# Mutating a nanobody against a FRIGIDA-like protein

The target was a FRIGIDA-like protein from Trifolieae.

Target sequence: MYLFYFLNGLINCEMFNFVKHLINRKQIVAAVRFSCAYNLDDKDHLVDMLREHVQNVKLICESSCKKTNSIEIKDKARDQEIASLGTVLQCISDNNLESTGQLHKEIDYRILELKAHKGN

Starting nanobody, numbered sequentially rather than by an antibody scheme: QVQLVESGGGLVQAGGSLRLSCAASGFAISRGSTYWYRQAPGKEREWVAAILSASNSLEYADSVKGRFTISRDNAKNTVYLQMNSLKPEDTAVYYCYVFLYREYWGQGTQVTVSA

Structure prediction before any mutation:
Amino acid sequence: MYLFYFLNGLINCEMFNFVKHLINRKQIVAAVRFSCAYNLDDKDHLVDMLREHVQNVKLICESSCKKTNSIEIKDKARDQEIASLGTVLQCISDNNLESTGQLHKEIDYRILELKAHKGN
Amino acid sequence: QVQLVESGGGLVQAGGSLRLSCAASGFAISRGSTYWYRQAPGKEREWVAAILSASNSLEYADSVKGRFTISRDNAKNTVYLQMNSLKPEDTAVYYCYVFLYREYWGQGTQVTVSA
Repeated sequence: MYLFYFLNGLINCEMFNFVKHLINRKQIVAAVRFSCAYNLDDKDHLVDMLREHVQNVKLICESSCKKTNSIEIKDKARDQEIASLGTVLQCISDNNLESTGQLHKEIDYRILELKAHKGN
Repeated sequence: QVQLVESGGGLVQAGGSLRLSCAASGFAISRGSTYWYRQAPGKEREWVAAILSASNSLEYADSVKGRFTISRDNAKNTVYLQMNSLKPEDTAVYYCYVFLYREYWGQGTQVTVSA
């Protein structure tokens, strides 16, 4: 009777530990994709994780740009942020994570801003 | 497989008009945000206009507001930039840029505005 629930409980525990491992390594998009694939979390929380990740990659880019006057180094940081934002958009689309499109809109405007500053 | 082809550039006198086209193949252009950029000789590339995919918002640089209009025709899979009241300082290579999970660029089209 309870063998099915015991085995499922053990499998879910290992899956949550793997998600925690991904988060600790700052692999947020992978953690969200894994959570979607195995229904480990609700969509609103997963979107909140992605929004926090978007904010963090923005802060990293801004910090890198403040530390140098090199246009090449700044533009590399901007390209890295743009690439990170693309992985978030694809994750949202692949997993139908967002009904309002609010995070997508925020990303669109950030990409516009990043491309406007290229070469400066 | 994904391709952007700009057209509609040319030589025009000040006060004239041109319409640039950015035709997409390999994807529906409405899925991505489309940006127009321009680069004059010896100057930095600058953003001109955008149509954003999530909101369908139309955005313009201050230097072109009221003179340029961006639009999209989904049936033709094409984004347009209507440029009116052209000035010599609008002379540049105009680039179509689409972001759909990654960036795609056209090869550019020359616009030359003579005095």

Nothing was tested at the bench; all structures and effects on binding are model predictions.

## 1. A50Y and S53T

Under A50Y and S53T, predicted binding was worse. In the binder's CDR2, A50 had grazed target L112 and S53 had hydrogen-bonded to target H104. The mutant had no reliable pose. Both mutations added bulk, so crowding was possible, but neither was tested alone.

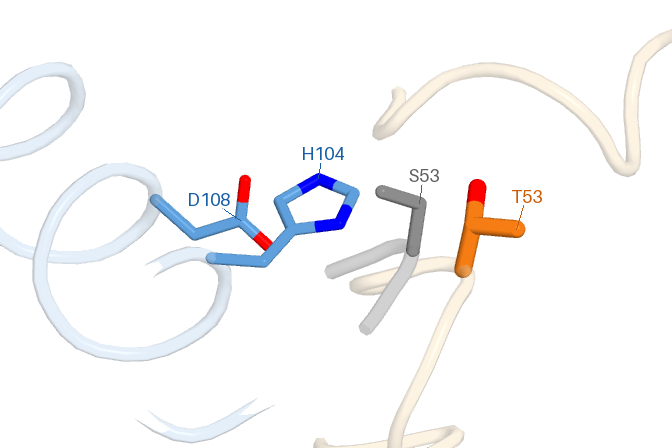
S53T overlaid on the template pose near H104 and D108, with the old side chain gray, the new one orange and target residues blue. These views use one predicted model apiece and draw its polar contacts as dashes; the text goes by what most predictions agree on, which may be fewer bonds.

## 2. Y35E, S55V and E59D

Think of Y35E, S55V and E59D together as a predicted downgrade to binding. Binder Y35 (CDR1) and E59 (CDR2) had rested against target L112, while S55 (CDR2) brushed target K105 and Y109. The mutant could not be placed confidently. Shorter acidic side chains may have covered the leucine poorly.

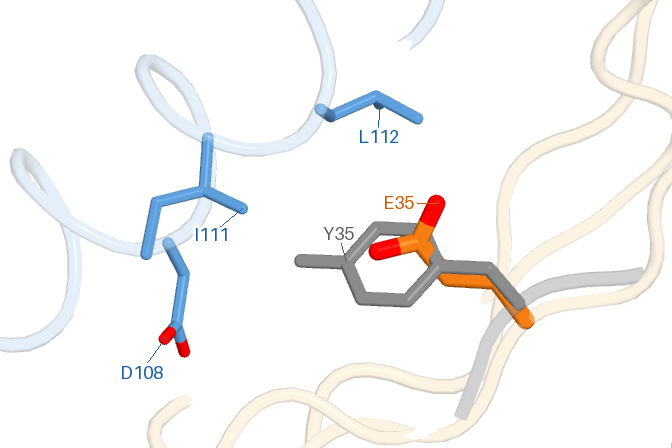
Y35E overlaid on the template pose near target D108, I111 and L112.

## 3. S33K

Carrying S33K, the nanobody was predicted to bind more weakly than the template. Its CDR1 serine had hydrogen-bonded to target D108. Lysine could in principle pair with that aspartate, yet no dependable pose emerged, suggesting that it was too long for the space.

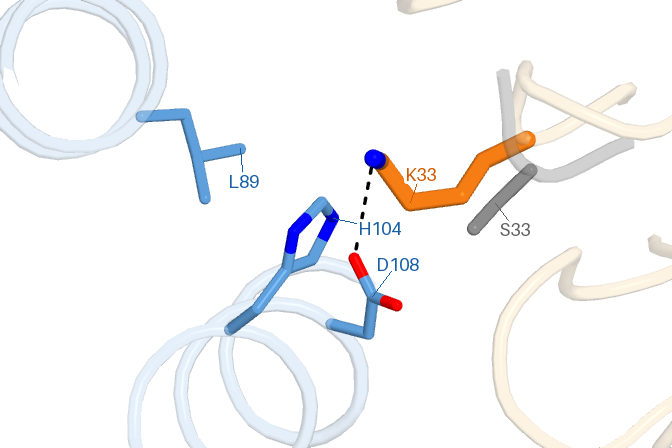
S33K with target L89, H104 and D108.

## 4. Y97R

Y97R was evaluated for its effect on binding, and the prediction was unfavorable. Binder Y97, in CDR3, had lain against target K115. The mutant's pose was uncertain, but arginine would plausibly have brought one positive charge close to another.

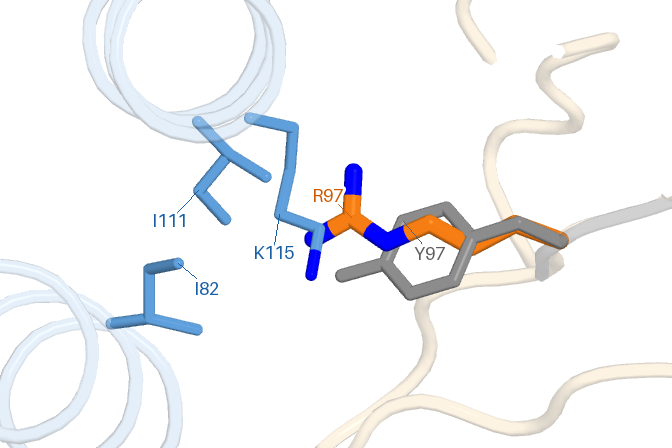
Y97R overlaid on the template pose near target I82, I111 and K115.

## 5. Y97R, F99M and E103D

With Y97R, F99M and E103D, all in CDR3, predicted binding weakened. Binder F99 had covered target I82, G86, L89 and I111, and E103 had formed a salt bridge with target K115. No reliable pose remained. Since Y97R was already unfavorable alone, the result said little about its companions.

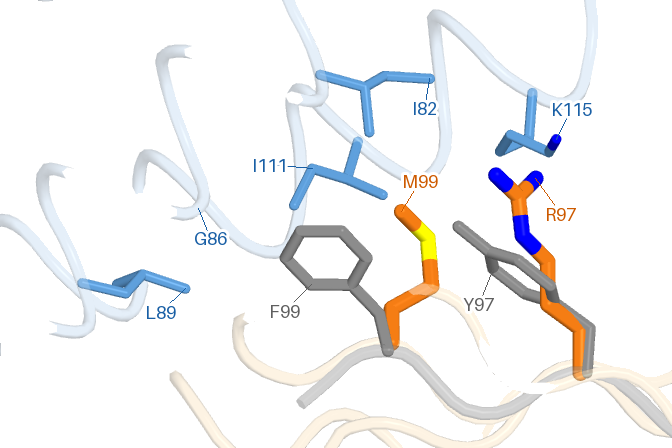
F99M and Y97R overlaid on the template pose near target I82, G86, L89, I111 and K115.

## 6. L58P, E59Q and E103D

Per the model, L58P, E59Q and E103D probably enhanced recognition of the target. Binder position 58, in CDR2, made no lasting contact before or after. Q59 kept the contact with target L112 without carrying a charge. D103 preserved the salt bridge to target K115 and no longer sat close to target D79, which may have relieved repulsion.

Elsewhere, target K115 gained packing from binder Y35 and a hydrogen bond from Y97 but lost framework Y37, and binder Y101 stopped packing against target S93. The three mutations, whose contributions could not be separated, entered the template.

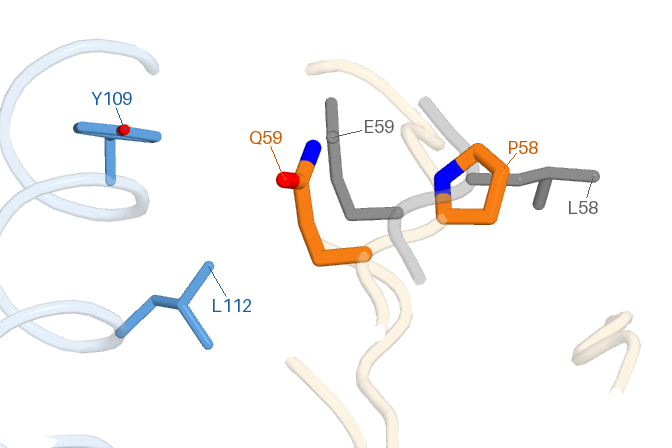
E59Q and L58P with target Y109 and L112.

## 7. Y35F, A54D and F99Y

Under Y35F, A54D and F99Y, predicted binding was far worse, and the pose was unresolved. Binder A54, in CDR2, had nestled against target H104 and K105, its backbone hydrogen-bonded to target D108. Aspartate there might have repelled D108. Alternatively, removing a hydroxyl beside target L112 and K115 (Y35F), or adding one to a nonpolar patch (F99Y), may have been costly.

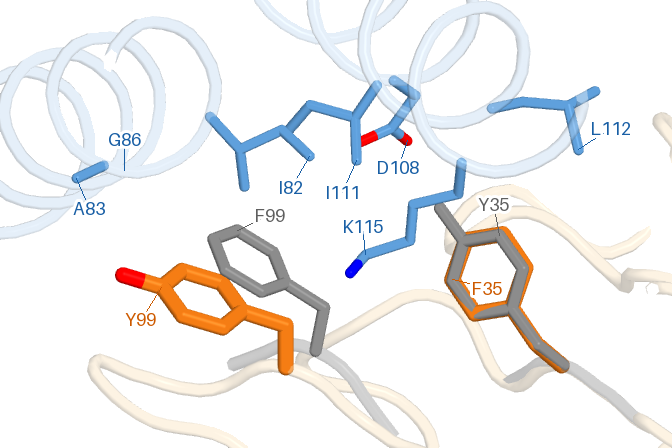
F99Y and Y35F overlaid on the template pose near target I82, A83, G86, D108, I111, L112 and K115.

## 8. S53A and R102Q

Think of S53A and R102Q together as a predicted upgrade to binding. Alanine gave up binder S53's side-chain hydrogen bonds to target H104 and D108 but kept the backbone bond to D108. Binder position 102, in CDR3, had no persistent contact in either form, and D103 lost its salt bridge to target K115. These losses did not explain the gain, though they showed that the serine hydroxyl was dispensable here. Both mutations were carried forward.

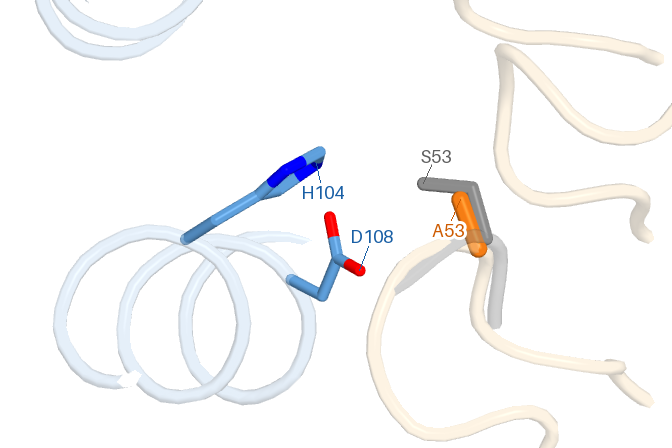
S53A with target H104 and D108.

## 9. Y35P, Y101W and D103A

Carrying Y35P, Y101W and D103A, the nanobody was predicted to bind far more weakly than the template. Binder Y35 had covered target L112 and K115, Y101 (CDR3) had lain on L89 and Q90, and D103 had only skimmed K115. No trustworthy pose was found. Proline may have distorted the binder's strand, or tryptophan may have fitted poorly.

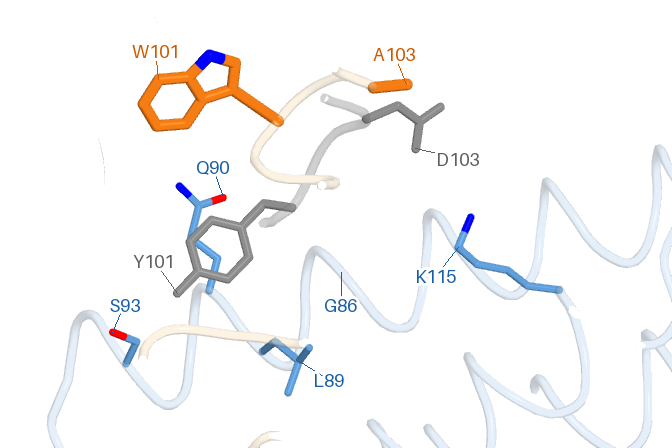
Y101W and D103A overlaid on the template pose near target G86, L89, Q90, S93 and K115.

## 10. F99Y and Y101D

F99Y and Y101D were evaluated together, and the binding prediction was strongly unfavorable. These CDR3 rings had covered neighboring surfaces, F99 on target I82, G86, I111 and K115, and Y101 on L89 and Q90. The mutant could not be positioned reliably. Both mutations added polarity beside hydrophobic residues, where shedding water would probably have gone unrewarded.

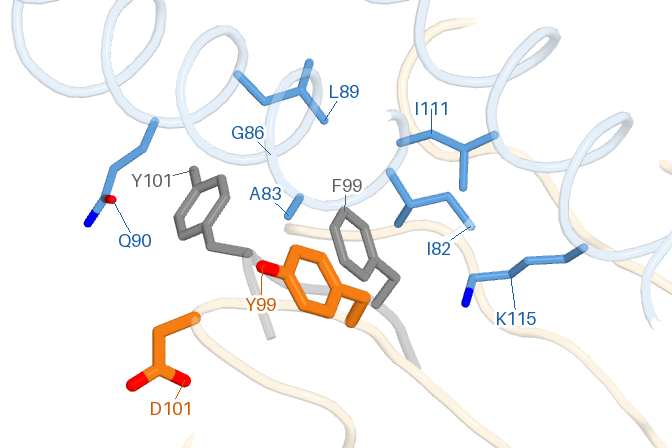
F99Y and Y101D overlaid on the template pose near target I82, A83, G86, L89, Q90, I111 and K115.

## 11. Y35E, Y97H and Y101F

With Y35E, Y97H and Y101F, predicted binding weakened sharply and the pose became uncertain. The three binder tyrosines had contacted target L112 and K115 (Y35), K115 (Y97), and L89 and Q90 (Y101). Y35E had now appeared in two unfavorable mutants, consistent with L112 preferring an aromatic neighbor, although it was never isolated.

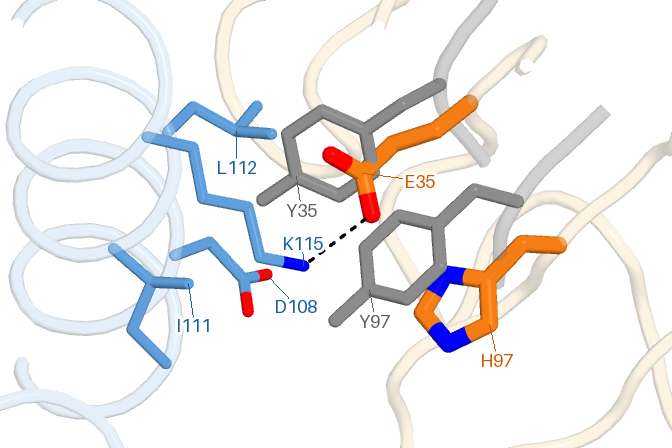
Y35E and Y97H with target D108, I111, L112 and K115.

## 12. Y97V

Per the model, Y97V probably enhanced recognition of the target greatly. Binder Y97 had packed against and hydrogen-bonded to target K115, whereas valine made no sustained target contact. Meanwhile, binder D103 regained its salt bridge to K115, and Y101 hydrogen-bonded to target S93. A small, neutral residue may have let CDR3 settle more favorably, which long, cationic arginine would not have allowed. Y97V joined the template.

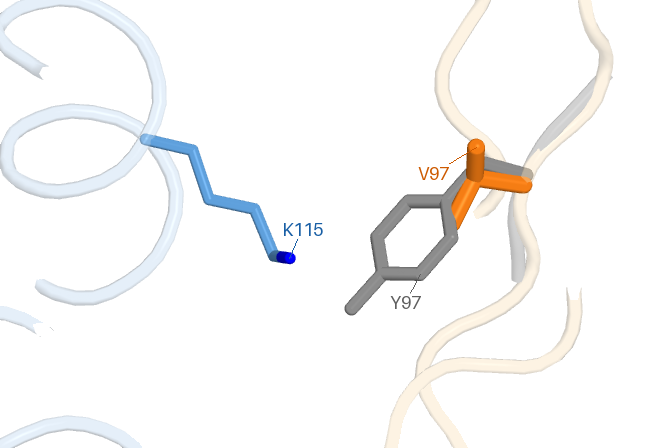
Y97V with target K115.

## 13. Q59M and Y101H

Under Q59M and Y101H, predicted binding was far worse. Binder M59 kept the contact with target L112 and added Y109. H101, however, only grazed target G86 and Q90, losing the tyrosine's packing on L89 and Q90 and its hydrogen bond to S93. The smaller ring's short reach was the likelier cause, though methionine could not be excluded.

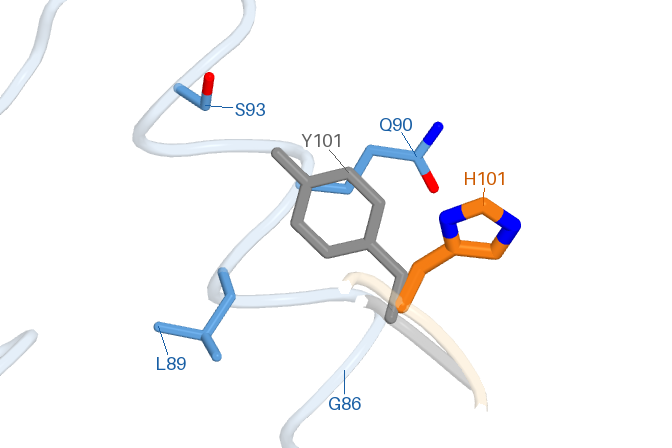
Y101H with target G86, L89, Q90 and S93.

## 14. L52V

Think of L52V as a large predicted downgrade to binding. Binder L52, in CDR2, had spanned target D108, Y109 and L112, while the shorter valine reached only the first two. New contacts from binder A50 to L112, and from S55 and Q59 to Y109, apparently failed to compensate.

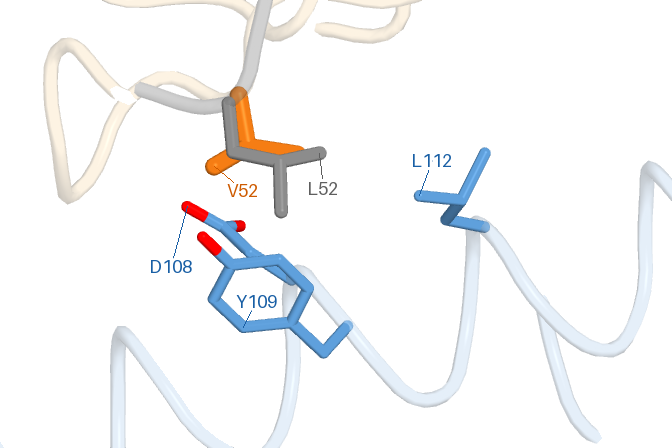
L52V with target D108, Y109 and L112.

## 15. L52F

Carrying L52F, the nanobody was predicted to bind far more weakly than the template. Phenylalanine touched the same target residues as leucine, but binder A53 lost its backbone hydrogen bond to target D108 while S33 gained a bond to it. The ring may have displaced the loop. Taken with L52V, this suggested that leucine's shape mattered as well as its hydrophobicity.

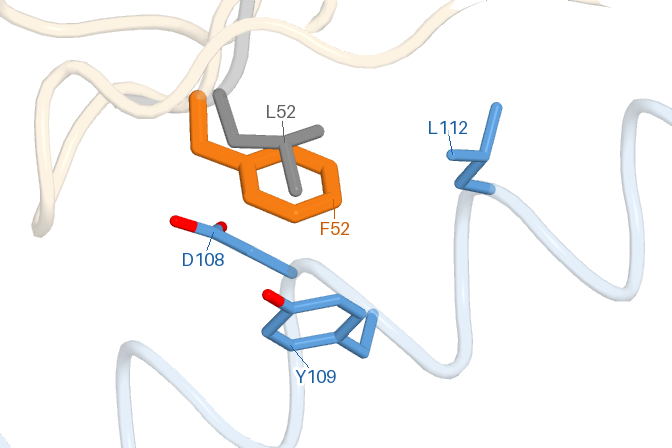
L52F with target D108, Y109 and L112.

## 16. Y35Q, F99I and Y101W

Y35Q, F99I and Y101W were evaluated together, and the binding prediction was strongly unfavorable, with no dependable pose. The mutant replaced the binder's rings on target L112, I82 and L89, respectively. Glutamine and isoleucine lacked a flat face, and tryptophan lacked the hydroxyl suited to target S93. Any of these changes might have been responsible.

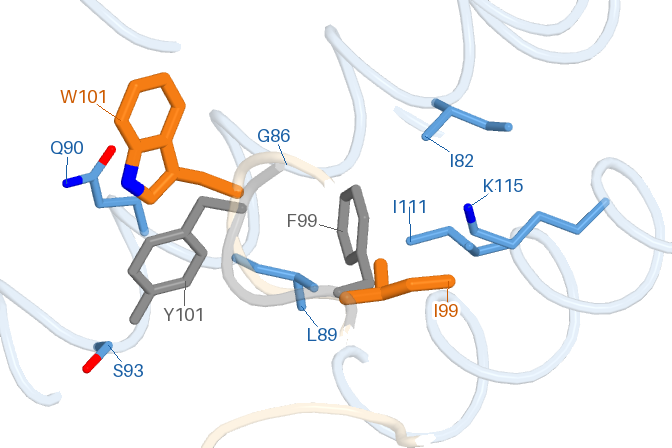
Y101W and F99I overlaid on the template pose near target I82, G86, L89, Q90, S93, I111 and K115.

## 17. Q59W and F99R

With Q59W and F99R, predicted binding weakened sharply, and the mutant could not be placed with confidence. Arginine at binder position 99 would have put a positive charge among target I82, I111 and K115, probably a poor match. Tryptophan might also have crowded target L112, where Q59 had rested.

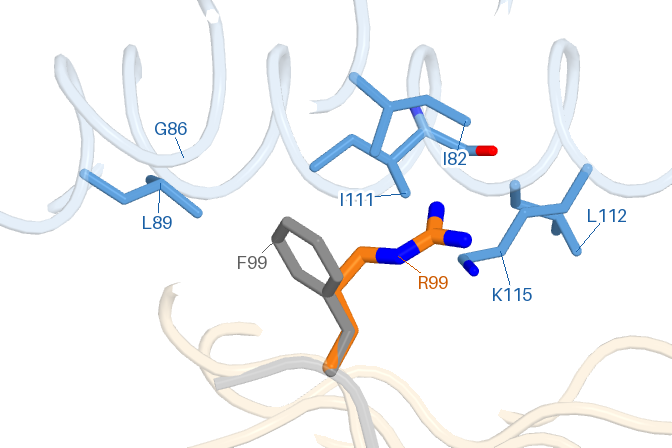
F99R overlaid on the template pose near target I82, G86, L89, I111, L112 and K115.

## 18. A54N

Per the model, A54N probably impaired recognition of the target. Like alanine, binder N54 lay against target H104 and K105 and kept the backbone hydrogen bond to D108. The unchanged contacts did not account for the loss, though partly burying an amide without a new partner could have contributed.

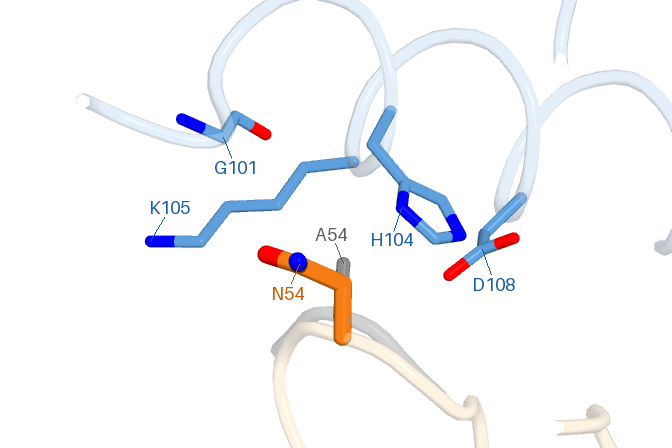
A54N with target G101, H104, K105 and D108.

## 19. Y101T and D103T

Under Y101T and D103T, predicted binding was far worse, and no reliable pose remained. Threonine was probably too short to reproduce binder Y101's contacts with target L89, Q90 and S93, and it lacked the charge for D103's salt bridge to target K115.

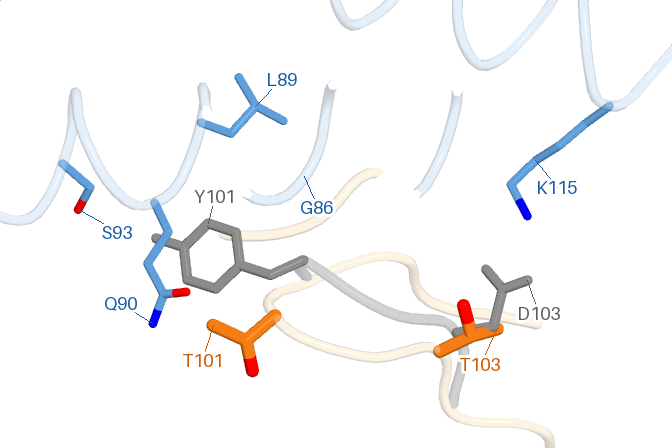
Y101T and D103T overlaid on the template pose near target G86, L89, Q90, S93 and K115.

## The resulting design

The best design was mutant 12, carrying S53A, L58P, E59Q, Y97V, R102Q and E103D. It had a confidently modelled interface and was predicted to bind far better than the starting nanobody.

Final sequence: QVQLVESGGGLVQAGGSLRLSCAASGFAISRGSTYWYRQAPGKEREWVAAILAASNSPQYADSVKGRFTISRDNAKNTVYLQMNSLKPEDTAVYYCVVFLYQDYWGQGTQVTVSA

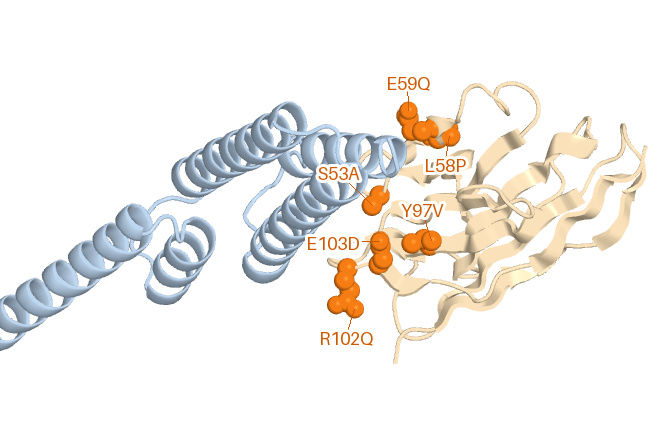
The final complex, with the target pale blue, the binder pale orange and side chains differing from the start as orange spheres.

## What the predictions favored

The predictions favored a binder that covered a helical, partly hydrophobic surface with closely fitted side chains. Binder Y35, framework W47, L52 and Q59 surrounded target L112, with leucine preferred at 52 over both valine and phenylalanine. F99 covered target I82, G86 and I111, while Y101 lay on L89 and Q90 and hydrogen-bonded to S93. Every mutant that altered Y35, F99 or Y101 fared worse, although each carried several mutations.

The favored polar contacts came from the backbones of two small binder residues, A53 and A54, to target D108, and from an acidic residue, D103, to target K115. At binder position 97, a small valine was preferred even though it made no lasting contact.

The changes to avoid were lysine at binder position 33, arginine at 97, asparagine at 54, resizing L52 and, less certainly, putting charged or shorter side chains in place of the rings at 35, 99 and 101.